Client: Which surface of the target does this minibinder cover? The target is an HTH marR-type domain-containing protein from Micrococcales.

Target sequence: MAPTTDDDADLMAAFAAVVRANTSLVGQLSARAGIHENALRALVLVSDTGYSTPTEVAGYLGLTSGAVTNMIDRMTSAGLLERAPNPADRRGSLLRLLPPGEAVVEDYRARYGAMLRAVDGAHGGGLHQVLNALATGLYEQAADTVAERE

Starting binder, 92 residues: GLAKEIKEFQNAFKENNKEELRKVQQRIREKLRGYPGFNEEYEKELDEAYDRFEERAEKAEEDPSYKQLAKHHAYFFIAKAAEIEEKLEELQ

The two are predicted to dock like this:
Amino acid sequence: MAPTTDDDADLMAAFAAVVRANTSLVGQLSARAGIHENALRALVLVSDTGYSTPTEVAGYLGLTSGAVTNMIDRMTSAGLLERAPNPADRRGSLLRLLPPGEAVVEDYRARYGAMLRAVDGAHGGGLHQVLNALATGLYEQAADTVAERE
Amino acid sequence: GLAKEIKEFQNAFKENNKEELRKVQQRIREKLRGYPGFNEEYEKELDEAYDRFEERAEKAEEDPSYKQLAKHHAYFFIAKAAEIEEKLEELQ
């Protein structure tokens, strides 16, 4: 039935609250680690997804190549990660976490993991299916938006 | 414009049709190569995006936990192709 306007507003508000709350947590974790939020996101990405090149990080974070180069330089200087030669492309580099960078990611995973397990347990399980469906929907909308520009 | 190729790519991905995915990628590259400003750096960016998608998609066949990562990279390939086309159009 069409209670969509009120139901849509409730869903939109709940989603917005999740986005705002996540922004706050990322901000606190990055502040504790003494790094910019994008540096935290890059460390997590490299660790979780197997991204290995600065170009892939730039695309994921929505940053220009110059901005990513500057960020990676600062992270390297801070000892969080290193550039390694890319045997398939001598002009490119691979990114690899160093132990301090791994420690930052471990803190991130501990915080998010504990929270997600508690929420999942309090609501009877199945949270991962809901989160996967949400992520899929967001990616599909993004791809559709790109296609609609033409 | 790449709207048709983007939809073809999404369809091929949903069907797990590796041959069609490769064919669509090739059609996208050929279309972009037709622009006067297309160069080796654009080709490298495009190829790297597809290679990462392909790697993750293959891993998702063995390990379902990679399905969302494969979707992420499918989107990323589409977005990179569209970005390159936009830049090439600006040079016209």
């Amino acid at each position: 039935m069409a209670p969509t306007t009120d139901d849509d507003a409730d869903l939109m508000a709940a989603f917005a609250a999740v986005v705002r709350a996540n922004t706050s947590l990322v901000g606190q974790l990055s502040a504790r680690a003494g790094i910019h939020e994008n540096a935290l996101r890059a460390l997590v990405l490299v660790s979780d997804t197997g991204y290995s090149t600065p170009t892939e990080v730039a695309g994921y974070l929505g940053l220009t190549s110059g901005a990513v180069t500057n960020m990676i330089d600062r992270m390297t200087s801070a000892g969080l990660l290193e550039r390694a030669p890319n045997p398939a492309d001598r002009r490119g580099s691979l990114l690899r976490l160093l132990p301090p960078g791994e420690a930052v990611v471990e803190d991130y995973r501990a915080r998010y993991g504990a929270m997600l397990r508690a929420v999942d347990g309090a609501h009877g399980g199945g949270l991962h299916q809901v989160l996967n469906a949400l992520a899929t929907g967001l990616y599909e909308q993004a791809a559709d938006t790109v296609a609609e520009r033409e | 414009g790449l709207a048709k190729e983007i939809k073809e790519f999404q369809n091929a991905f949903k069907e797990n049709n590796k041959e069609e995915l490769r064919k669509v990628q090739q059609r996208i590259r050929e279309k972009l190569r037709g622009y006067p400003g297309f160069n080796e750096e654009y080709e490298k960016e495009l190829d790297e995006a597809y290679d990462r998608f392909e790697e993750r998609a293959e891993k998702a066949e063995e390990d379902p936990s990679y399905k969302q990562l494969a979707k992420h990279h499918a989107y990323f390939f589409i977005a990179k192709a569209a970005e390159i086309e936009e830049k090439l159009e600006e040079l016209q």

Consultant: Mainly two patches: the target's last helix and tail, from N132 to E150, and a stretch around T49, E56 and Y60. Binder helix 1 meets the first, helix 3 meets the second, and helix 4 spans both. Every structure and outcome we discuss is computed rather than measured.

Client: Call the best design so far the parent sequence. What does Y75I do to it?

Consultant: It is expected to hurt. Binder Y75, in helix 4, rests against target Y139, A142 and A143. Isoleucine may be too short to cover that patch, though the mutant has no reliable pose to show it.

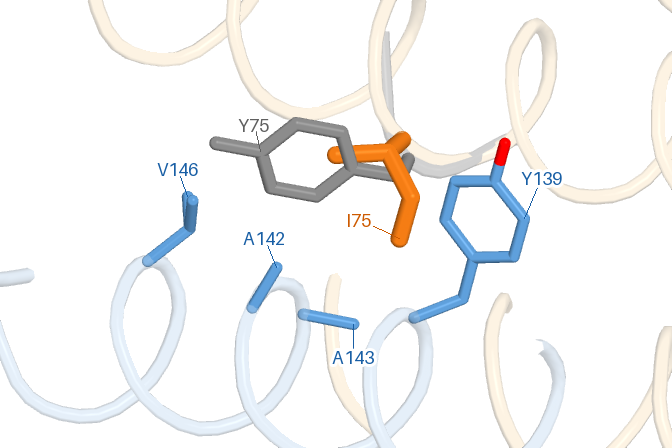
Y75I, with the old side chain gray, the new one orange, and target Y139, A142, A143 and V146 blue. These views use one predicted model apiece and draw its polar contacts as dashes; the text goes by what most predictions agree on, which may be fewer bonds.

Client: And K44R+Q68H?

Consultant: No real change is expected. Binder Q68 gives up hydrogen bonds to target T136 and the N132 backbone, while R44 lies against the similarly charged target R91. These contacts don't explain why the pair is tolerated.

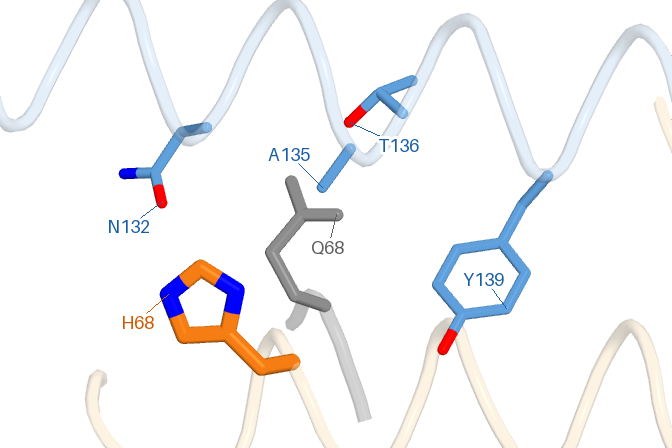
Q68H beside target N132, A135, T136 and Y139.

Client: What about E48Q+R56Y, both in helix 3?

Consultant: Together they are expected to hurt. In the parent sequence, E48 grazes target T55 and R56 hydrogen-bonds to the backbone of target T49. The mutant's placement is uncertain, and neither mutation can be blamed alone.

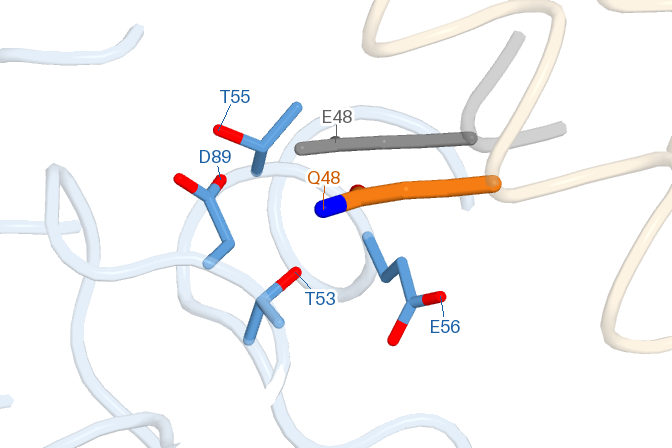
E48Q near target T53, T55, E56 and D89.

Client: How does L2Y+Q68A fare?

Consultant: It is expected to hurt badly, and yields no dependable pose. Binder L2 only brushes target E150 beforehand. Alanine cannot make Q68's hydrogen bonds, but K44R+Q68H loses them harmlessly, so that loss is probably not the whole explanation.

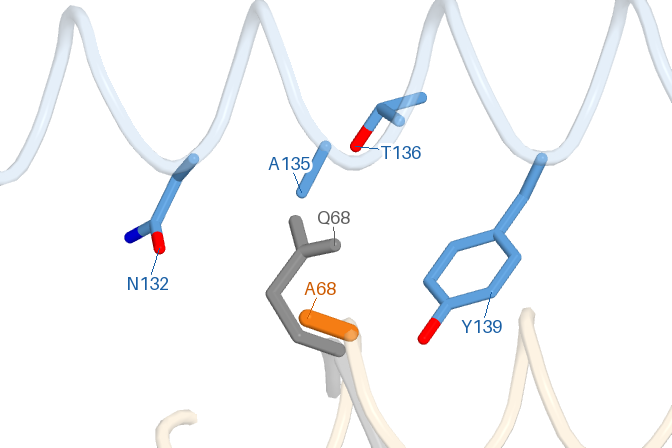
Q68A laid onto the parent's pose, with target N132, A135, T136 and Y139.

Client: And A82Q?

Consultant: This mutation is expected to hurt a great deal. Binder A82, in helix 4, just reaches target V146. Glutamine may crowd a spot where the helices run close, but without a trustworthy pose that remains an inference.

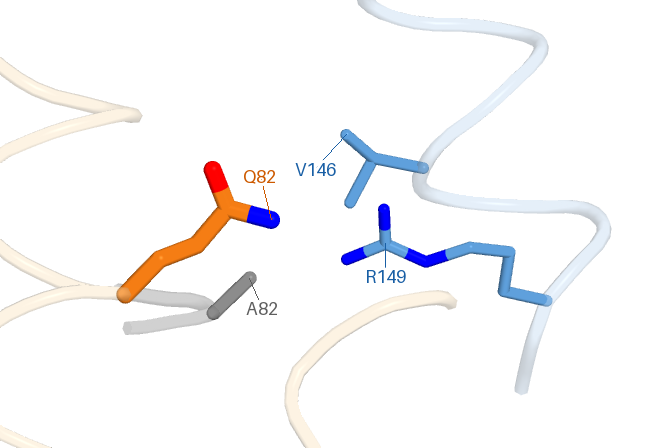
A82Q facing target V146 and R149.

Client: What of G1S+I6L?

Consultant: The pair is expected to hurt. Binder G1 hardly meets target E150, whereas I6, in helix 1, sits on target V146 and A147. Leucine's different branching might fit less well, but the pose is unresolved and serine could contribute.

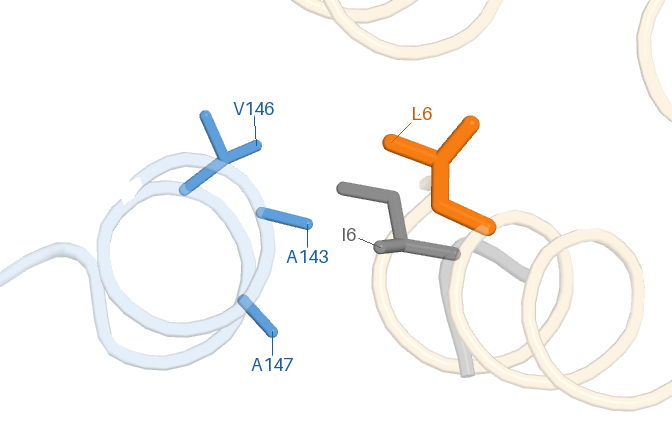
I6L beside target A143, V146 and A147.

Client: And R56E+F76I?

Consultant: That is expected to make little difference. Binder position 56 loses its hydrogen bond to target T49, and position 76 leaves target G59. New contacts may compensate: binder R52 hydrogen-bonds to target T49, H73 meets target E56, and L2 settles on target E150.

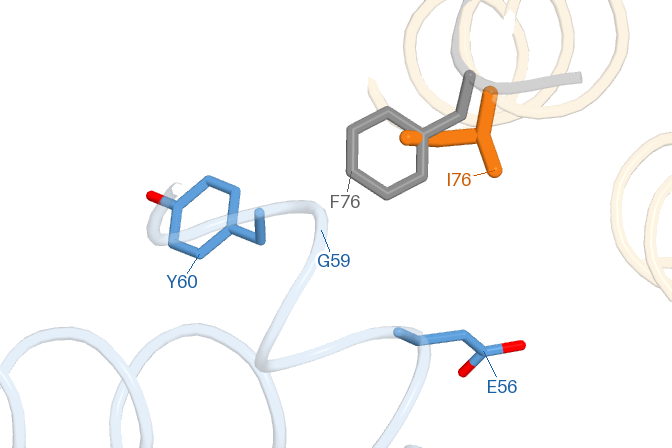
F76I near target E56, G59 and Y60.

Client: What does K71Y do?

Consultant: It is expected to help, and joins the parent sequence. In helix 4, lysine touches and hydrogen-bonds to target T136. Tyrosine drops the bond but lies against both T136 and Y139, suggesting that a broad ring suits this surface. Binder L2 and K44 also gain contact with target E150 and D89, respectively.

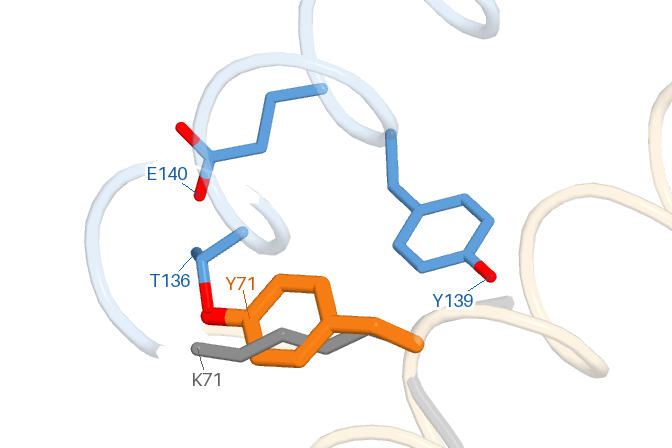
K71Y with target T136, Y139 and E140.

Client: And E85H, further along that helix?

Consultant: This is also expected to help, and is carried forward. Binder E85 holds a negative charge near target E150, whereas histidine hydrogen-bonds to it. Replacing repulsion with a bond plausibly explains the gain, even though binder H72 loses touch with target Y60.

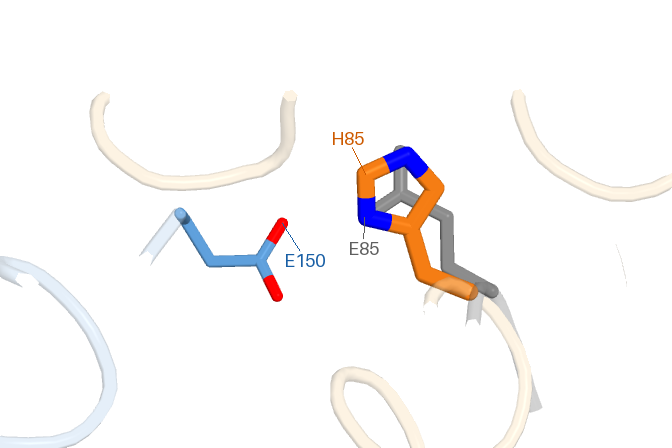
E85H opposite target E150.

Client: How about R56F+H73F?

Consultant: They are expected to help greatly, and both enter the parent sequence. Binder F56 trades arginine's backbone hydrogen bond for packing on target T49. F73 presses against target T49 and E56, which histidine only skims. The rings probably bury the threonine's methyl group and the glutamate's carbon chain, though the credit can't be divided. Binder H72 regains target Y60, while Y75 lets go of target Y139.

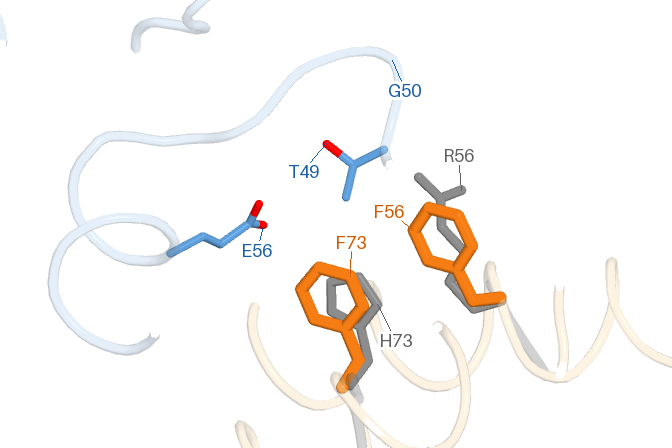
R56F+H73F around target T49, G50 and E56.

Client: What happens with F76L?

Consultant: The expected effect is negligible. Binder F76 now lies on target T55 and E56; leucine touches G59 instead, and binder Y75 loses target A143. The ring at 76 appears dispensable.

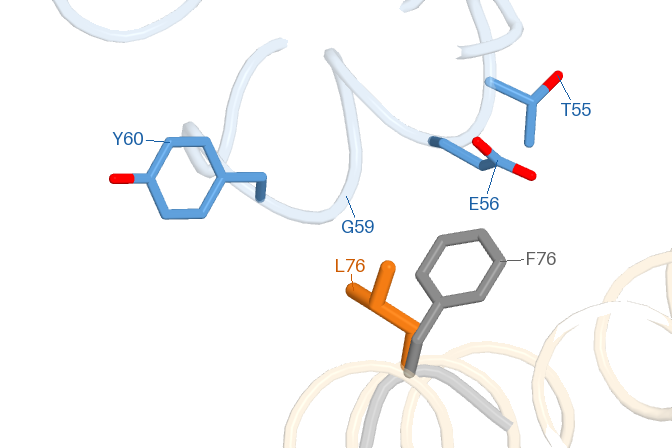
F76L with target T55, E56, G59 and Y60.

Client: And K7E+R52Y?

Consultant: That mutant is expected to hurt severely. Two salt bridges vanish, binder K7 to target D144 and binder R52 to target E56, along with R52's hydrogen bonds to target Y51. The binder shifts, putting Y52 on target E140 and taking L69 and F76 off target D48 and T55. Removing positive charges from opposite an acidic surface is a likely cause.

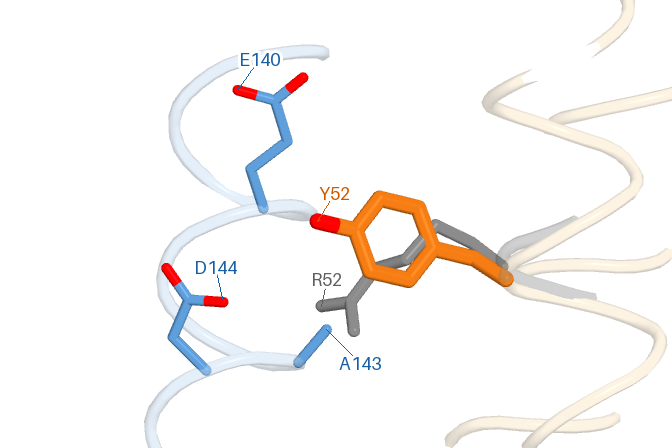
R52Y, with the old binder laid onto the new pose, near target E140, A143 and D144.

Client: What about I78T?

Consultant: It is expected to hurt sharply. Binder I78, in helix 4, leans on target V146, while threonine finds no lasting contact. The pose moves, and binder I6 and H85 stop packing against target V146 and E150. A smaller, polar residue seems to undo a hydrophobic anchor.

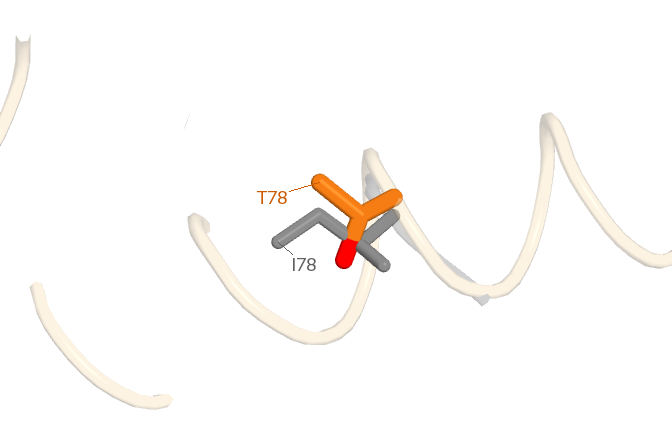
I78T, with the old binder laid onto the new pose and no target residue close enough to draw.

Client: And I6A+E55F?

Consultant: These are expected to hurt. Binder A6 keeps target A147 but no longer reaches V146, and F55 makes no stable contact where E55 grazes target Y51. Poorer coverage of V146 is a plausible reason, but the pair doesn't isolate it.

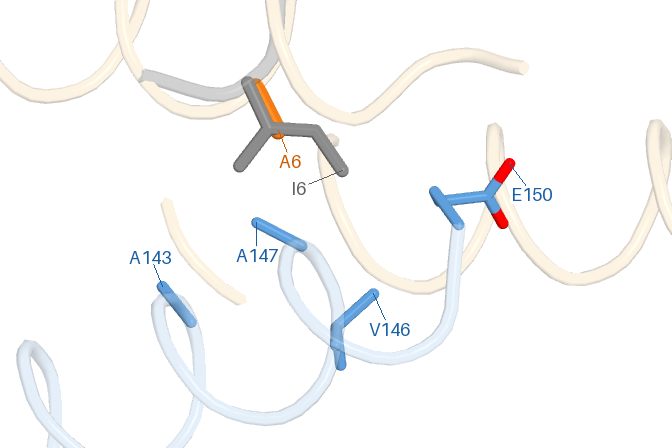
I6A beside target A143, V146, A147 and E150.

Client: What does K44Q do?

Consultant: It is expected to leave things about level. Glutamine, in binder helix 3, touches and hydrogen-bonds to target D89, which lysine scarcely reaches. A bond at the rim may offer little over bonding to water.

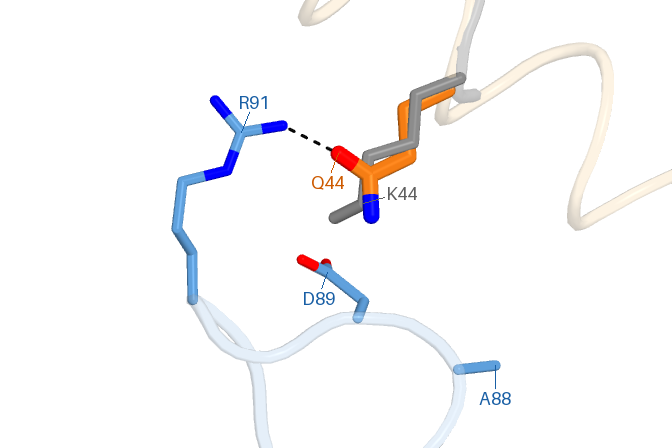
K44Q near target A88, D89 and R91.

Client: And F76R?

Consultant: No appreciable change is expected. Arginine exchanges the ring's contacts with target T55 and E56 for contact with G59 and a hydrogen bond to its backbone, apparently an even trade.

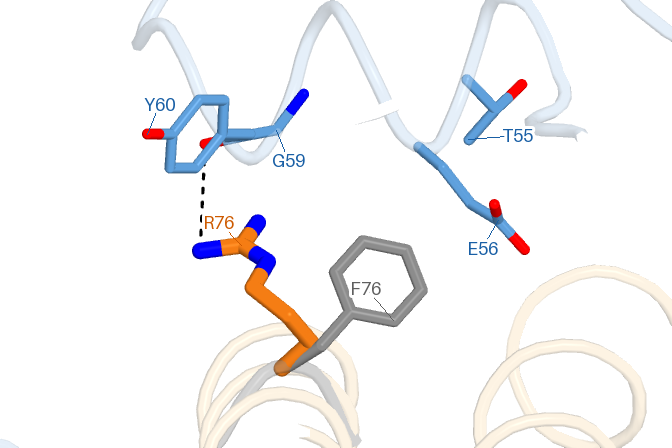
F76R with target T55, E56, G59 and Y60.

Client: How about E48D+K80R?

Consultant: They are expected neither to help nor to hurt. Both preserve charge: binder D48 stays near the likewise negative target D89, and R80 remains peripheral, skimming target G59 as well as T55.

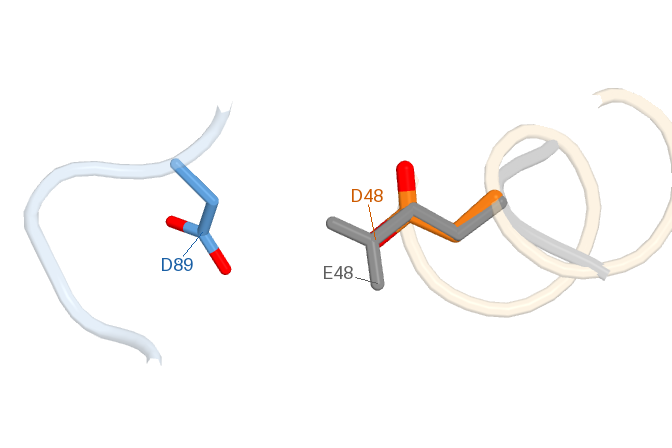
E48D opposite target D89.

Client: And R52I?

Consultant: It is expected to hurt. Isoleucine touches target T55 and E56 but cannot keep arginine's salt bridge to E56 or its hydrogen bonds to Y51. Binder E55 also ends up near target E56, negative beside negative. Binder L69 and F73 lose target D48 and T49, and new packing by binder F56 and Y66 apparently fails to compensate.

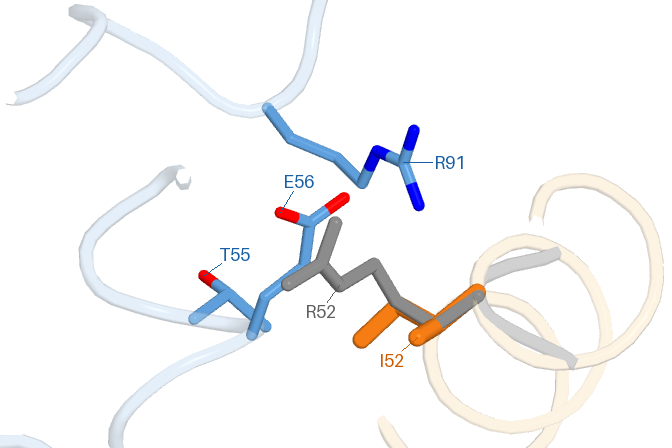
R52I, with the old binder laid onto the new pose, near target T55, E56 and R91.

Client: Which design comes out best overall?

Consultant: The one carrying R56F+K71Y+H73F+E85H. It is predicted to bind far better than the start, with a confidently modelled interface.

Final binder: GLAKEIKEFQNAFKENNKEELRKVQQRIREKLRGYPGFNEEYEKELDEAYDRFEEFAEKAEEDPSYKQLAYHFAYFFIAKAAEIHEKLEELQ

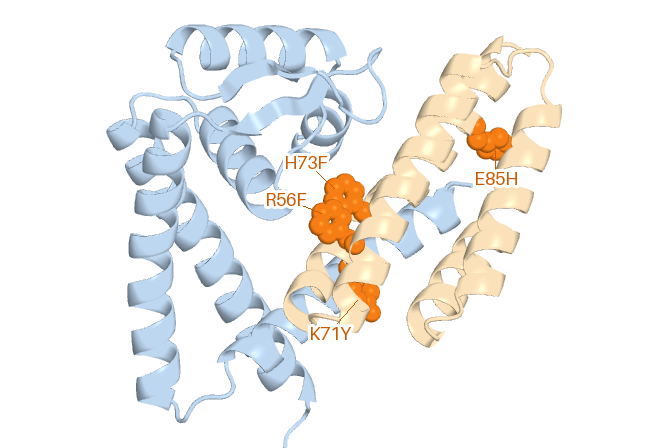
The final complex, target pale blue and binder pale orange, with side chains that differ from the start as orange spheres.

Client: So what does this target want from a binder?

Consultant: Along the target's last helix, the predictions favor tyrosines at binder 71 and 75, covering target T136 to A143, and isoleucine at 78, and probably 6, against target V146. Opposite target E150, they prefer histidine to glutamate at binder 85. On the other patch, they favor binder R52 holding target Y51 and E56, and phenylalanines at 56 and 73, as a pair, over target T49.

Binder positions 44 and 76 accept varied side chains, and an extra hydrogen bond there brings no predicted gain. The changes to avoid are trading Y75's ring for isoleucine, making I78 small and polar, enlarging A82 to glutamine, and replacing R52 with an uncharged, hydrophobic side chain.